The most distinctive residue at this site is a lysine on a surface strand of the target, with greasy neighbours on both sides: a valine before it, an alanine and another valine after. It belongs to a PRC-barrel domain-containing protein from an unclassified Candidatus Bathyarchaeota, and the sequence shown may be one domain of that protein. The binder is a nanobody, a single antibody domain that grips mainly through three loops, CDR1, CDR2 and CDR3. Everything said here about structure or binding comes from computer prediction, not from experiment.

Target sequence: MFMRPSELEGKNVIETGGRILGTVSGIEFDLSSWKVTHLKVQLSYDSVESLGYKRPRLGRVEIKVPVDVVKAVSDVITIDKSIKDLRRPT
Starting nanobody sequence: QVQLVETGGGLVQPGGSLRLSCTASGFSGSIVRWTWYRQAPGKQRELVAVINLLSGSINYTDSVRGRFTISRDNTKNMVYLQMNSLKPEDTAVYYCNVLGLTSWGQGTQVTVSS

A model of the two together, with the target as the first chain:
Amino acid sequence: MFMRPSELEGKNVIETGGRILGTVSGIEFDLSSWKVTHLKVQLSYDSVESLGYKRPRLGRVEIKVPVDVVKAVSDVITIDKSIKDLRRPT
Amino acid sequence: QVQLVETGGGLVQPGGSLRLSCTASGFSGSIVRWTWYRQAPGKQRELVAVINLLSGSINYTDSVRGRFTISRDNTKNMVYLQMNSLKPEDTAVYYCNVLGLTSWGQGTQVTVSS
């Protein structure tokens, strides 16, 4: 089974509490192994401050989510980390 | 609802082999992370193997590394655990888990006995 990167883009990423973390904006590879390492996730409006980021005046906050925390891909992507688990260190 | 069915257990002699299967049904997407656990009588359930189908990463607990192999079916929500060079210490009920489910299936019994 395979999927084009464009088919992942725009899918909601659902954290363990059932909240929308954000939407997939891309993927990252390790070119030495040709393995996908991260999803790039544009944070939802509500998640930006919950994760400890400042809201920018323009644009959106994007984070990297390691694929090792991805549980499943369907109409949505489910992960095994909560917003609390993903919050920036202070 | 997601249902998991573990099969392939049995009674084997030390040094023998078994192949376990885990089939997931009731989920229309692709399950990315599959885990095998085992539980011997009187012990806590322990992790055996994990595969992440998105990254291709595979990890094993030390006691089975080199003897067990986790793999996938290319066409189904299904994974295998090939168990070679089995030892009496591998005797347990083997379970698979996906999606972080808190309920467990019946598992499949593996008994390694001379």
């Amino acid at each position: 089974m395979f999927m084009r990167p464009s088919e992942l883009e725009g899918k909601n990423v659902i954290e363990t509490g059932g909240r929308i973390l954000g939407t997939v904006s891309g993927i990252e590879f390790d070119l030495s192994s040709w393995k996908v390492t991260h999803l790039k996730v544009q944070l939802s409006y509500d998640s930006v401050e919950s994760l400890g980021y400042k809201r920018p005046r323009l644009g959106r906050v994007e984070i990297k989510v390691p694929v090792d925390v991805v549980k499943a891909v369907s109409d949505v992507i489910t992960i095994d980390k909560s917003i609390k688990d993903l919050r920036r260190p202070t | 609802q997601v249902q998991l069915v573990e099969t392939g257990g049995g009674l084997v002699q030390p040094g023998g082999s078994l192949r376990l299967s885990c089939t997931a049904s009731g989920f229309s997407g692709s399950i990315v992370r599959w885990t095998w656990y085992r539980q011997a009588p009187g012990k806590q359930r322990e992790l055996v193997a994990v595969i992440n189908l998105l990254s291709g990463s595979i990890n094993y607990t030390d006691s089975v590394r080199g003897r067990f192999t986790i793999s996938r079916d290319n066409t189904k929500n299904m994974v295998y655990l090939q168990m070679n060079s089995l030892k009496p210490e591998d005797t347990a009920v083997y379970y698979c888990n996906v999606l972080g489910l808190t309920s467990w299936g019946q598992g499949t019994q593996v008994t390694v006995s001379s």

Numbers run sequentially along each chain, so the nanobody's do not follow antibody numbering schemes. The lysine is the target's Lys71, between Val70 and Ala72. In the starting model, the binder's CDR1 lies along this strand: Phe27 rests against Ala72, and Arg33 forms a salt bridge with the target's Asp80. CDR2 reaches the target's helical Val67 and Asp68, while Leu99 in CDR3 covers Lys71 and Ala72.

Step 1. What happens when three substitutions enter together: alanine in place of Gly29, isoleucine in place of Val32 and glutamate in place of Asn52? In CDR1, Gly29 grazes the target's Val73 and Ser74, while Val32 packs against Val70, Lys71 and Ala72 and shares a backbone-to-backbone hydrogen bond with Lys71. In CDR2, the Asn52 side chain hydrogen-bonds to the backbone of Val67.

Result: The trio is predicted to bind worse, and the starting design stays the running best. The model finds no reliable placement for the variant. Glutamate's negative charge near the target's Asp68 may contribute, but the three changes cannot be separated.

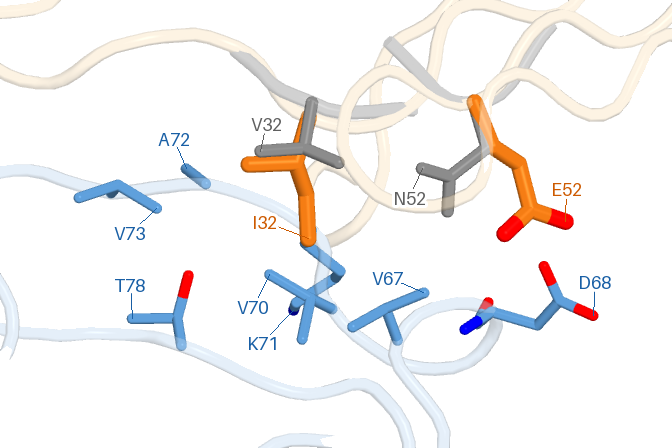
Isoleucine in place of Val32 and glutamate in place of Asn52, laid onto the earlier design's pose, with old side chains gray, new ones orange and target residues, including Val67, Asp68, Val70 and Lys71, blue. In every panel, a dashed line is a polar contact in that particular model; some don't hold up in repeat predictions, and the text doesn't count them.

Step 2. How does the running best respond to glutamate in place of Val32, valine in place of Leu54 and glutamate in place of Leu99? Val32 has the contacts just described. Leu54, in CDR2, packs against the target's Val67 and Val70. Leu99 lies against Lys71 and Ala72, and its backbone hydrogen-bonds to Lys71.

Result: This combination underperforms in silico and is dropped. No trustworthy pose emerges. A likely factor is the charge placed at position 32, beside the target's nonpolar Val70 and Ala72, though the blame cannot be assigned to one substitution.

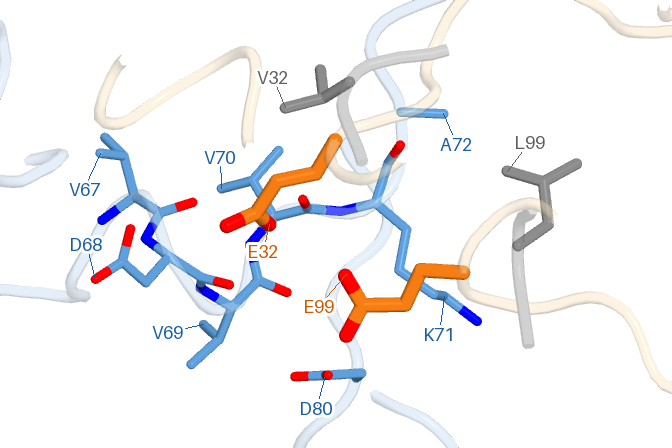
Glutamate in place of Val32 and in place of Leu99, laid onto the earlier design's pose, near the target's Val70, Lys71, Ala72 and Asp80.

Step 3. What does arginine in place of Asn52 do on its own? The side chain of Asn52 holds the backbone of the target's Val67 by a hydrogen bond, and the acidic Asp68 is next door.

Result: The substitution is predicted to be harmless: it ranks about level with the running best, which is kept unchanged. Arginine's side chain now hydrogen-bonds to the backbone of Asp68 and packs against that residue. One polar contact seems to have been exchanged for another, with opposite charges probably making the new one comfortable.

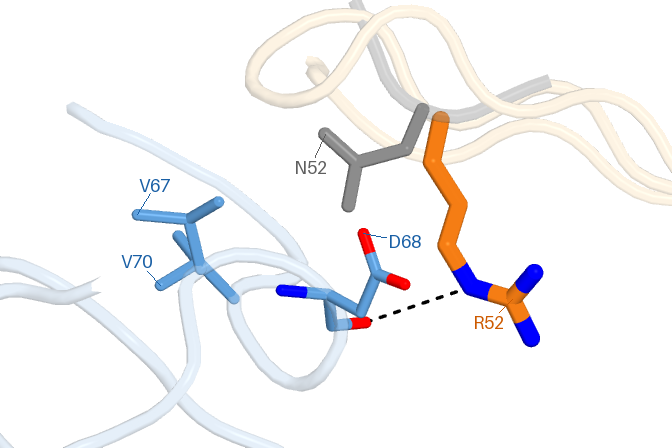
Arginine in place of Asn52, with the target's Val67, Asp68 and Val70.

Step 4. Can tryptophan in place of Val32 work as a single substitution? Val32 is a small nonpolar residue against Val70, Lys71 and Ala72, anchored to Lys71 through its backbone.

Result: Predicted binding is weaker, and valine stays. The modelled complex is too uncertain to show new contacts. The much larger side chain may simply not fit in this version of the binder.

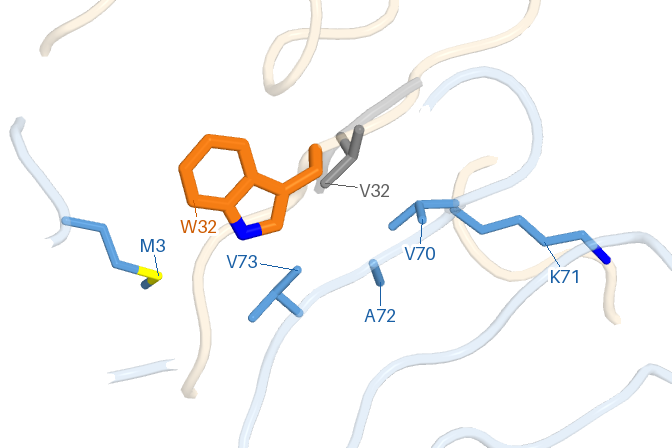
Tryptophan in place of Val32, with the target's Met3, Val70, Lys71, Ala72 and Val73.

Step 5. Does valine in place of Ile31 matter? This CDR1 residue only grazes the target's Lys71 and Ala72, and the substitution removes very little bulk.

Result: Even so, the calculation disfavors it, and Ile31 is retained. No dependable pose is available, and the light contacts of the old residue do not explain the loss.

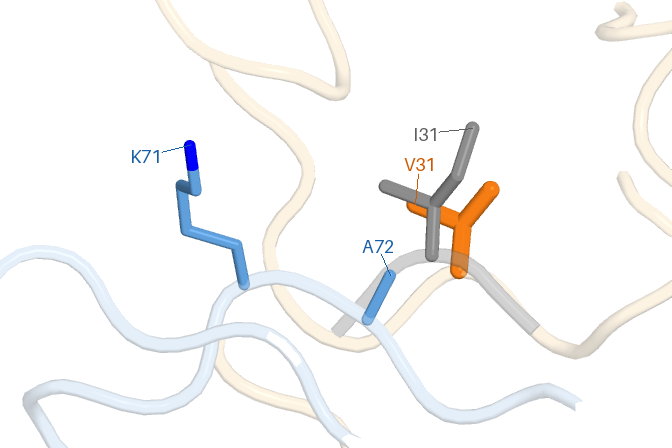
Valine in place of Ile31, with the target's Lys71 and Ala72.

Step 6. What follows from lysine in place of Leu54? Leu54 sits in CDR2 against two valines of the target, Val67 and Val70.

Result: Lysine is predicted to be harmful here, so the running best does not change. Its placement cannot be modelled with confidence. A positive charge is probably a poor replacement for a greasy side chain facing valines.

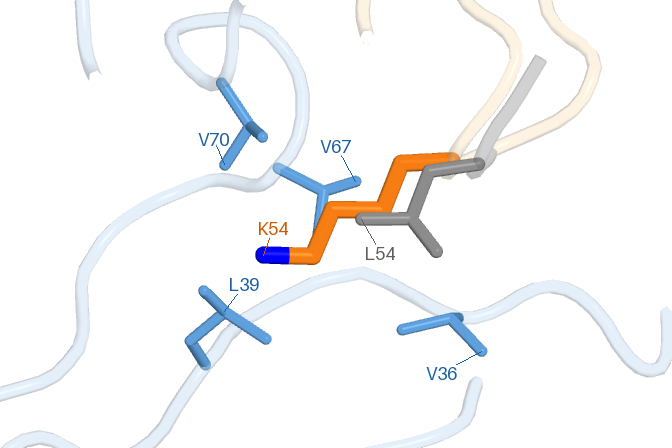
Lysine in place of Leu54, laid onto the earlier design's pose, near the target's Val36, Leu39, Val67 and Val70.

Step 7. How do aspartate in place of Ser30, tryptophan in place of Val32 and aspartate in place of Leu99 fare together? Ser30, in CDR1, packs against the target's Met1 and pairs backbone to backbone with Val73. Val32 and Leu99 both cover Lys71 and Ala72.

Result: The triple variant is expected to bind less well than the running best and is set aside. Its pose is unreliable. Tryptophan at 32 already ranked worse alone, so the two aspartates cannot be judged separately.

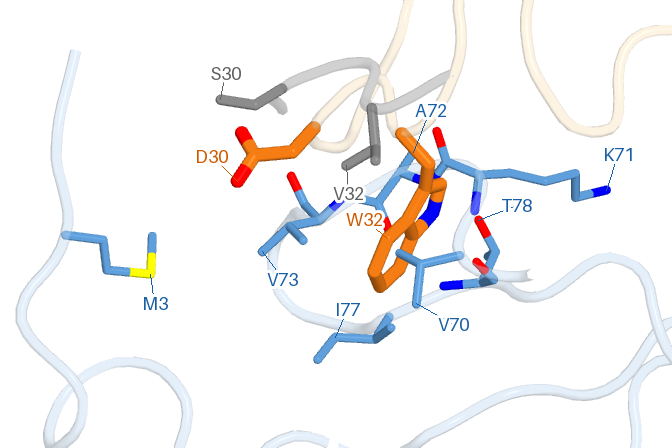
Tryptophan in place of Val32 and aspartate in place of Ser30, laid onto the earlier design's pose, near the target's Met3, Val70, Lys71 and Val73.

Step 8. Is there room for lysine in place of Gly29? Glycine has no side chain, and in CDR1 it lightly touches the target's Val73 and Ser74.

Result: By prediction the variant binds worse, and glycine is kept. The model does not settle on a credible arrangement. A long, charged side chain probably suits this close spot badly.

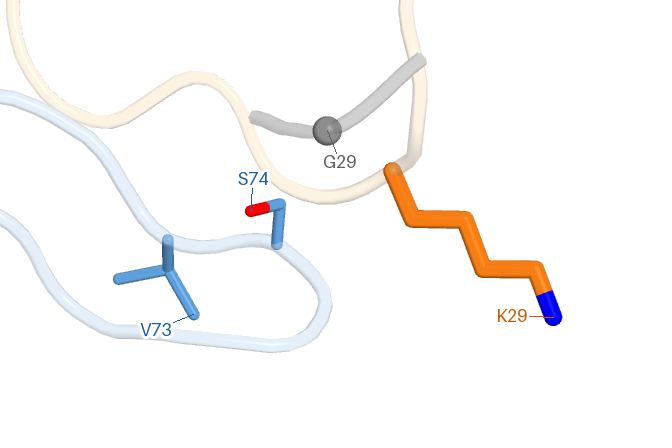
Lysine in place of Gly29, with the target's Val73 and Ser74.

Step 9. What becomes of CDR1 with alanine in place of Gly29, serine in place of Ile31 and tyrosine in place of Val32? The first two positions make only light contact, with Val73 and Ser74 and with Lys71 and Ala72 respectively. Val32 carries the firmer packing and the backbone bond to Lys71.

Result: Disfavored by the calculation, the set is not carried forward. There is no confident model to read. Serine and tyrosine both add polarity near a largely nonpolar stretch, which may hurt, but none of the three is tested alone here.

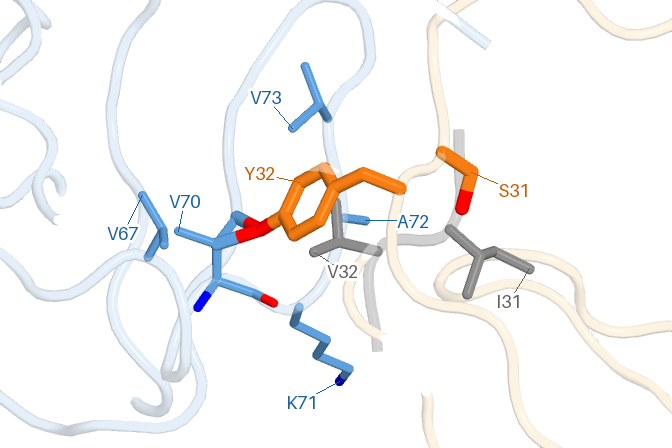
Tyrosine in place of Val32 and serine in place of Ile31, with the target's Val67, Val70, Lys71, Ala72 and Val73.

Step 10. And if threonine replaces Ser30, glutamine replaces Arg33 and proline replaces Ser55? Ser30 touches Met1 and pairs with the backbone of Val73. Arg33 makes a salt bridge with the target's Asp80 and a backbone-to-backbone hydrogen bond with Lys71. Ser55, in CDR2, hydrogen-bonds to Asp68.

Result: The running best survives, since this variant underperforms in silico. Its pose is not dependable. Glutamine has no charge with which to answer Asp80, a plausible cost, although the other two substitutions may share in it.

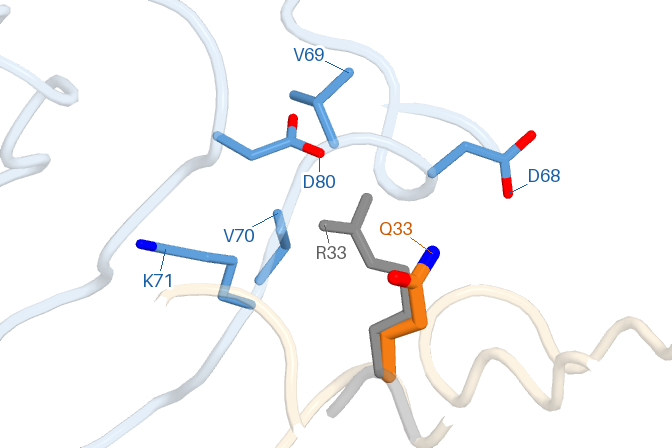
Glutamine in place of Arg33, laid onto the earlier design's pose, near the target's Asp68, Val70, Lys71 and Asp80.

Step 11. What is the combined effect of valine in place of Ser30, arginine in place of Asn52 and aspartate in place of Gly100? Ser30 and Asn52 have the contacts already given, to Met1 and Val73 and to the backbone of Val67. Gly100, in CDR3, just brushes Lys71.

Result: Predicted binding is far stronger, and all three substitutions enter the running best. Val30 keeps the contacts of Ser30. Arg52 hydrogen-bonds to the backbone of Asp68 and packs against it, as in step 3. Asp100 packs against Lys71 and forms a salt bridge with it. That pairing of opposite charges is a likely contributor, but Val30 and Asp100 have not been tested separately.

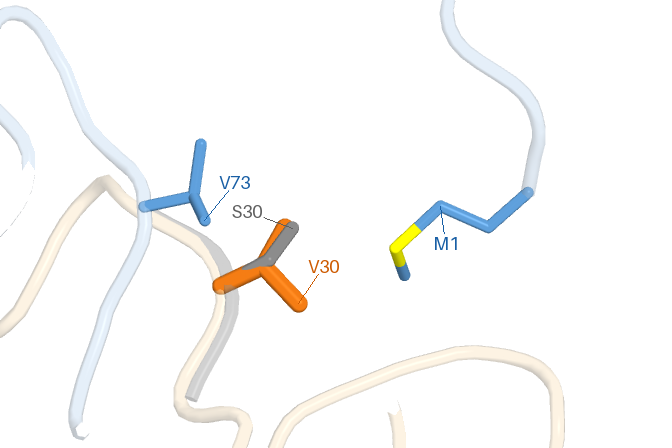
Valine in place of Ser30, with the target's Met1 and Val73.

Step 12. Does tryptophan in place of Val32 behave differently on the new running best? Val32 still packs against Val70, Lys71 and Ala72 and still bonds to Lys71 through its backbone.

Result: It is predicted to bind far worse, and Val32 stays. Once more no reliable pose appears. The three changes of step 11 evidently do not make the large ring system acceptable.

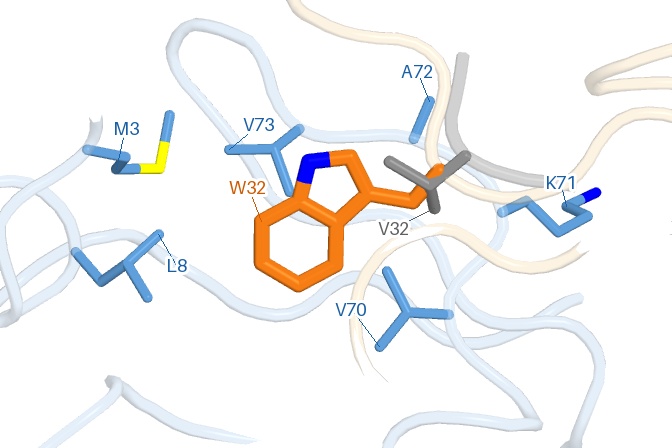
Tryptophan in place of Val32, with the target's Met3, Leu8, Val70, Lys71, Ala72 and Val73.

Step 13. What does tyrosine in place of Ile31 bring? The isoleucine still makes only slight contact with the target's Lys71 and Ala72.

Result: The substitution is predicted to be harmful, so it is not kept. Tyr31 itself touches the same two residues just as lightly. Around it, Phe27 gains contact with the target's Ser74, but Val32 loses Ala72, Arg33 loses its backbone bond to Lys71 and Leu99 loses its packing there. The larger side chain may disturb its neighbours.

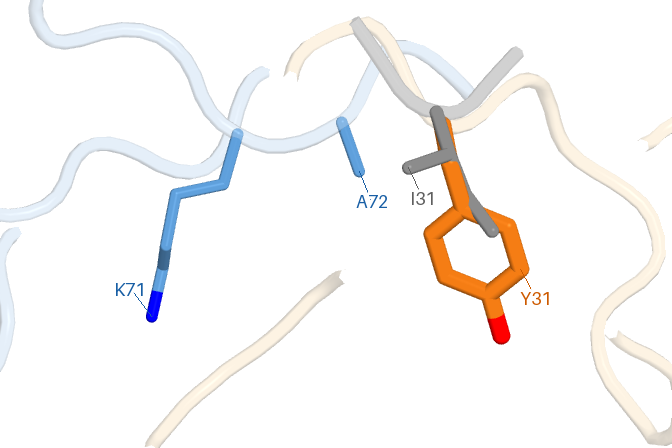
Tyrosine in place of Ile31, with the target's Lys71 and Ala72.

Step 14. How is arginine in place of Gly29 received? The glycine remains close to the target's Val73 and Ser74.

Result: The calculation strongly disfavors arginine, and Gly29 is retained. No convincing pose is found. As with lysine in step 8, a long charged side chain looks unsuited to this place.

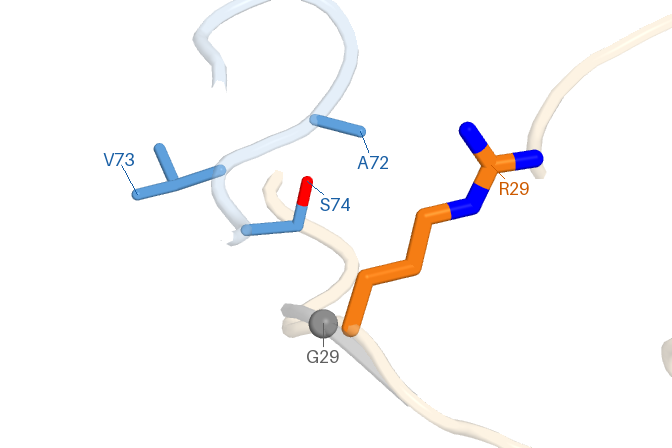
Arginine in place of Gly29, with the target's Ala72, Val73 and Ser74.

Step 15. Can three aromatic residues help at once: phenylalanine in place of Val32, tyrosine in place of Arg52 and tyrosine in place of Leu54? Val32 covers Val70, Lys71 and Ala72, Arg52 holds Asp68, and Leu54 lies against Val67 and Val70.

Result: Predicted binding is far weaker, and the running best is unchanged. Phe32 keeps valine's contacts and adds Val73. Tyr52 hydrogen-bonds to Asp80 instead of holding Asp68, and Tyr54 hydrogen-bonds to the backbone of Val36 while keeping Val67. Elsewhere, Phe27 gains Ser74, Ser55 loses its bond to Asp68, Asp100 no longer packs against Lys71, and Arg33 comes near that lysine, like charge to like. The lost polar contacts probably outweigh the gains, though no single substitution can be held responsible.

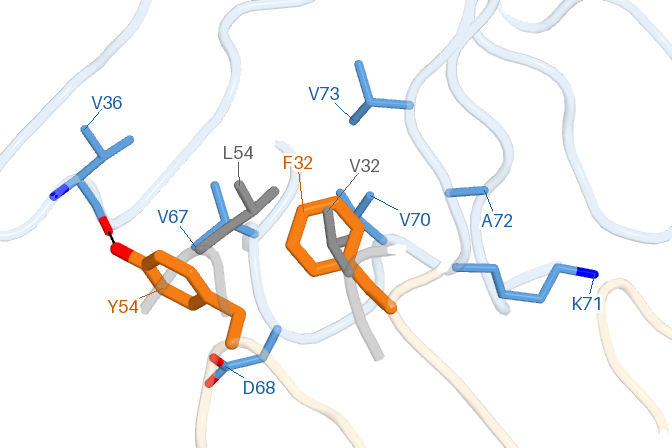
Phenylalanine in place of Val32 and tyrosine in place of Leu54, with the target's Val36, Val67, Asp68, Val70, Lys71 and Val73.

Step 16. What does proline in place of Val98 change? Val98 sits in CDR3 and has no lasting contact with the target.

Result: The variant outperforms the running best in silico and replaces it. Pro98 only skims Lys71, while Val32 loses Ala72, Arg33 loses its packing against Asp80 and Leu99 loses its packing against Lys71. The contacts therefore do not explain the gain; proline's stiffness may steady the loop.

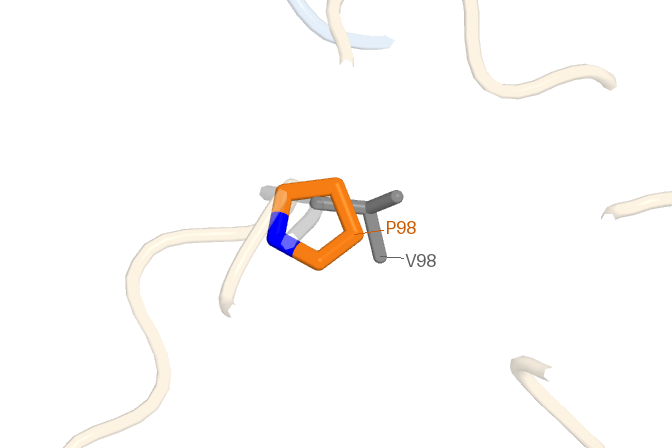
Proline in place of Val98, where no target residue is close enough to be drawn.

Step 17. Would tyrosine in place of Val30 alter the edge of the site? Val30 packs against the target's Met1 and pairs backbone to backbone with Val73.

Result: It is predicted to be neutral, about level with the running best, and Val30 is kept. Tyr30 retains both contacts and adds Met3. The extra reach seems to be worth little.

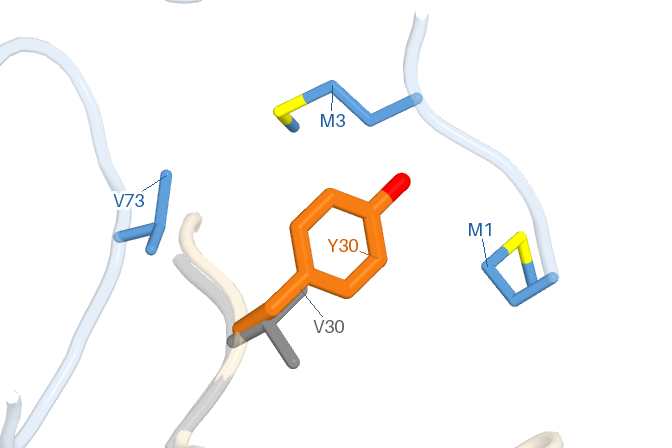
Tyrosine in place of Val30, with the target's Met1, Met3 and Val73.

Step 18. With Pro98 in place, what does tryptophan in place of Val32 do? Val32 now packs against Val70 and Lys71 and keeps its backbone bond to Lys71.

Result: This time the calculation favors tryptophan, which joins the running best. It packs against the target's Leu8, Val67, Val70 and Val73 and keeps the backbone bond. Phe27 gains Ser74, the binder's framework Asn74 gains Met1, and Leu54 gives up Val70. A broad aromatic surface suits these greasy residues. Since Pro98 is the only difference from the background of step 12, it probably helps make room for the ring.

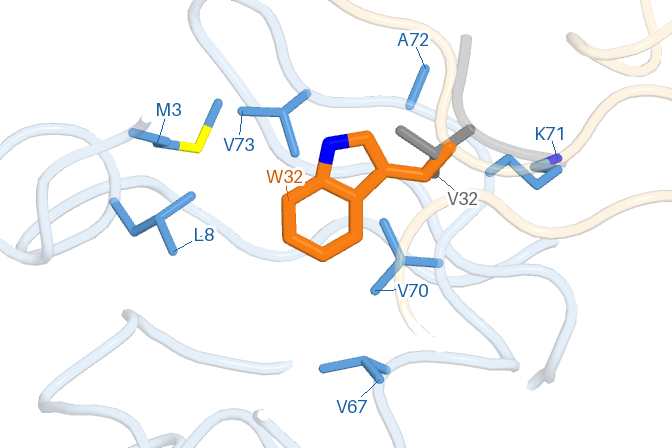
Tryptophan in place of Val32, with the target's Leu8, Val67, Val70, Lys71 and Val73.

Step 19. Is leucine in place of Phe27 an adequate swap? Phe27, in CDR1, packs against the target's Ala72 and Ser74.

Result: No; leucine is predicted to bind far worse, and Phe27 remains. Leu27 has no lasting contact with the target, although Val30 regains Met1. Losing the broad aromatic ring is the likely reason.

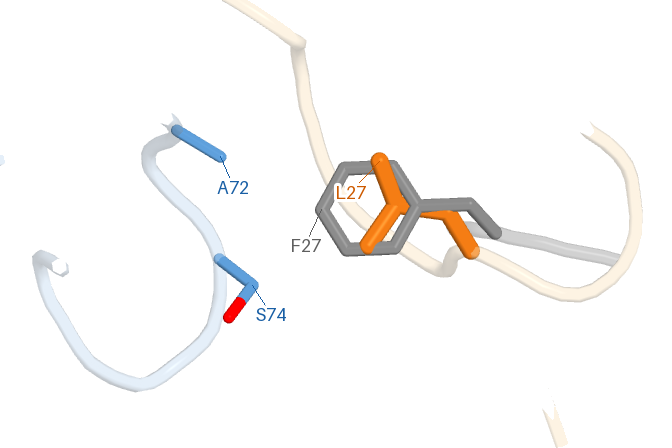
Leucine in place of Phe27, with the target's Ala72 and Ser74.

The overall best is therefore the design from step 18, which carries Val30, Trp32, Arg52, Pro98 and Asp100. It is predicted to bind far better than the starting nanobody, and its modelled interface is confident.

Final nanobody sequence: QVQLVETGGGLVQPGGSLRLSCTASGFSGVIWRWTWYRQAPGKQRELVAVIRLLSGSINYTDSVRGRFTISRDNTKNMVYLQMNSLKPEDTAVYYCNPLDLTSWGQGTQVTVSS

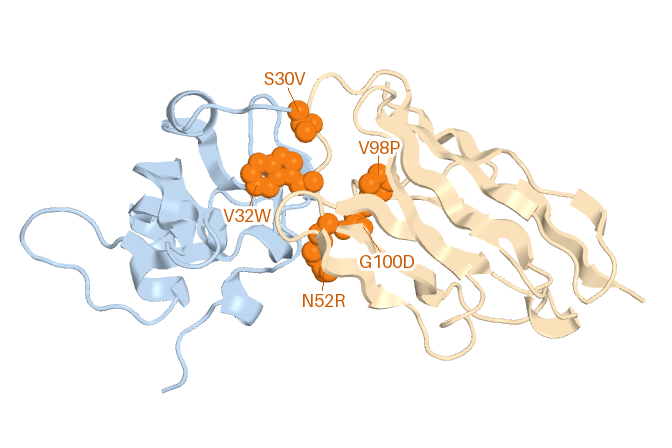
The whole final complex, with the target pale blue, the binder pale orange and the side chains that differ from the start shown as orange spheres.

What does this target want from a binder? The predictions favor a greasy centre framed by matched charges. At position 32, a nonpolar side chain faces the target's valines. Tryptophan does this best, but only with Pro98 present; without it, tryptophan fails twice alone. Position 27 favors phenylalanine over leucine. Position 54 favors leucine: lysine fails alone, while valine and tyrosine fail only in company.

Around that centre, Arg33 pairs with Asp80 and Asp100 with Lys71. Both pairings make chemical sense, yet neither has been isolated. An acid at position 99 does not do the same job in the groups tried. Near Asp68, Ser55 supplies a hydrogen bond, and position 52 accepts asparagine or arginine about equally.

The predictions also favor leaving Gly29 and Ile31 alone. Lysine and arginine fail at 29, and valine and tyrosine at 31, each as a single substitution. Position 30 is more forgiving, with valine and tyrosine nearly equal. What to avoid, then, is charge facing the valines or long side chains at 29. The broader lesson is that a substitution's value depends on its background: a rejected residue may deserve another look once a neighbouring loop has changed.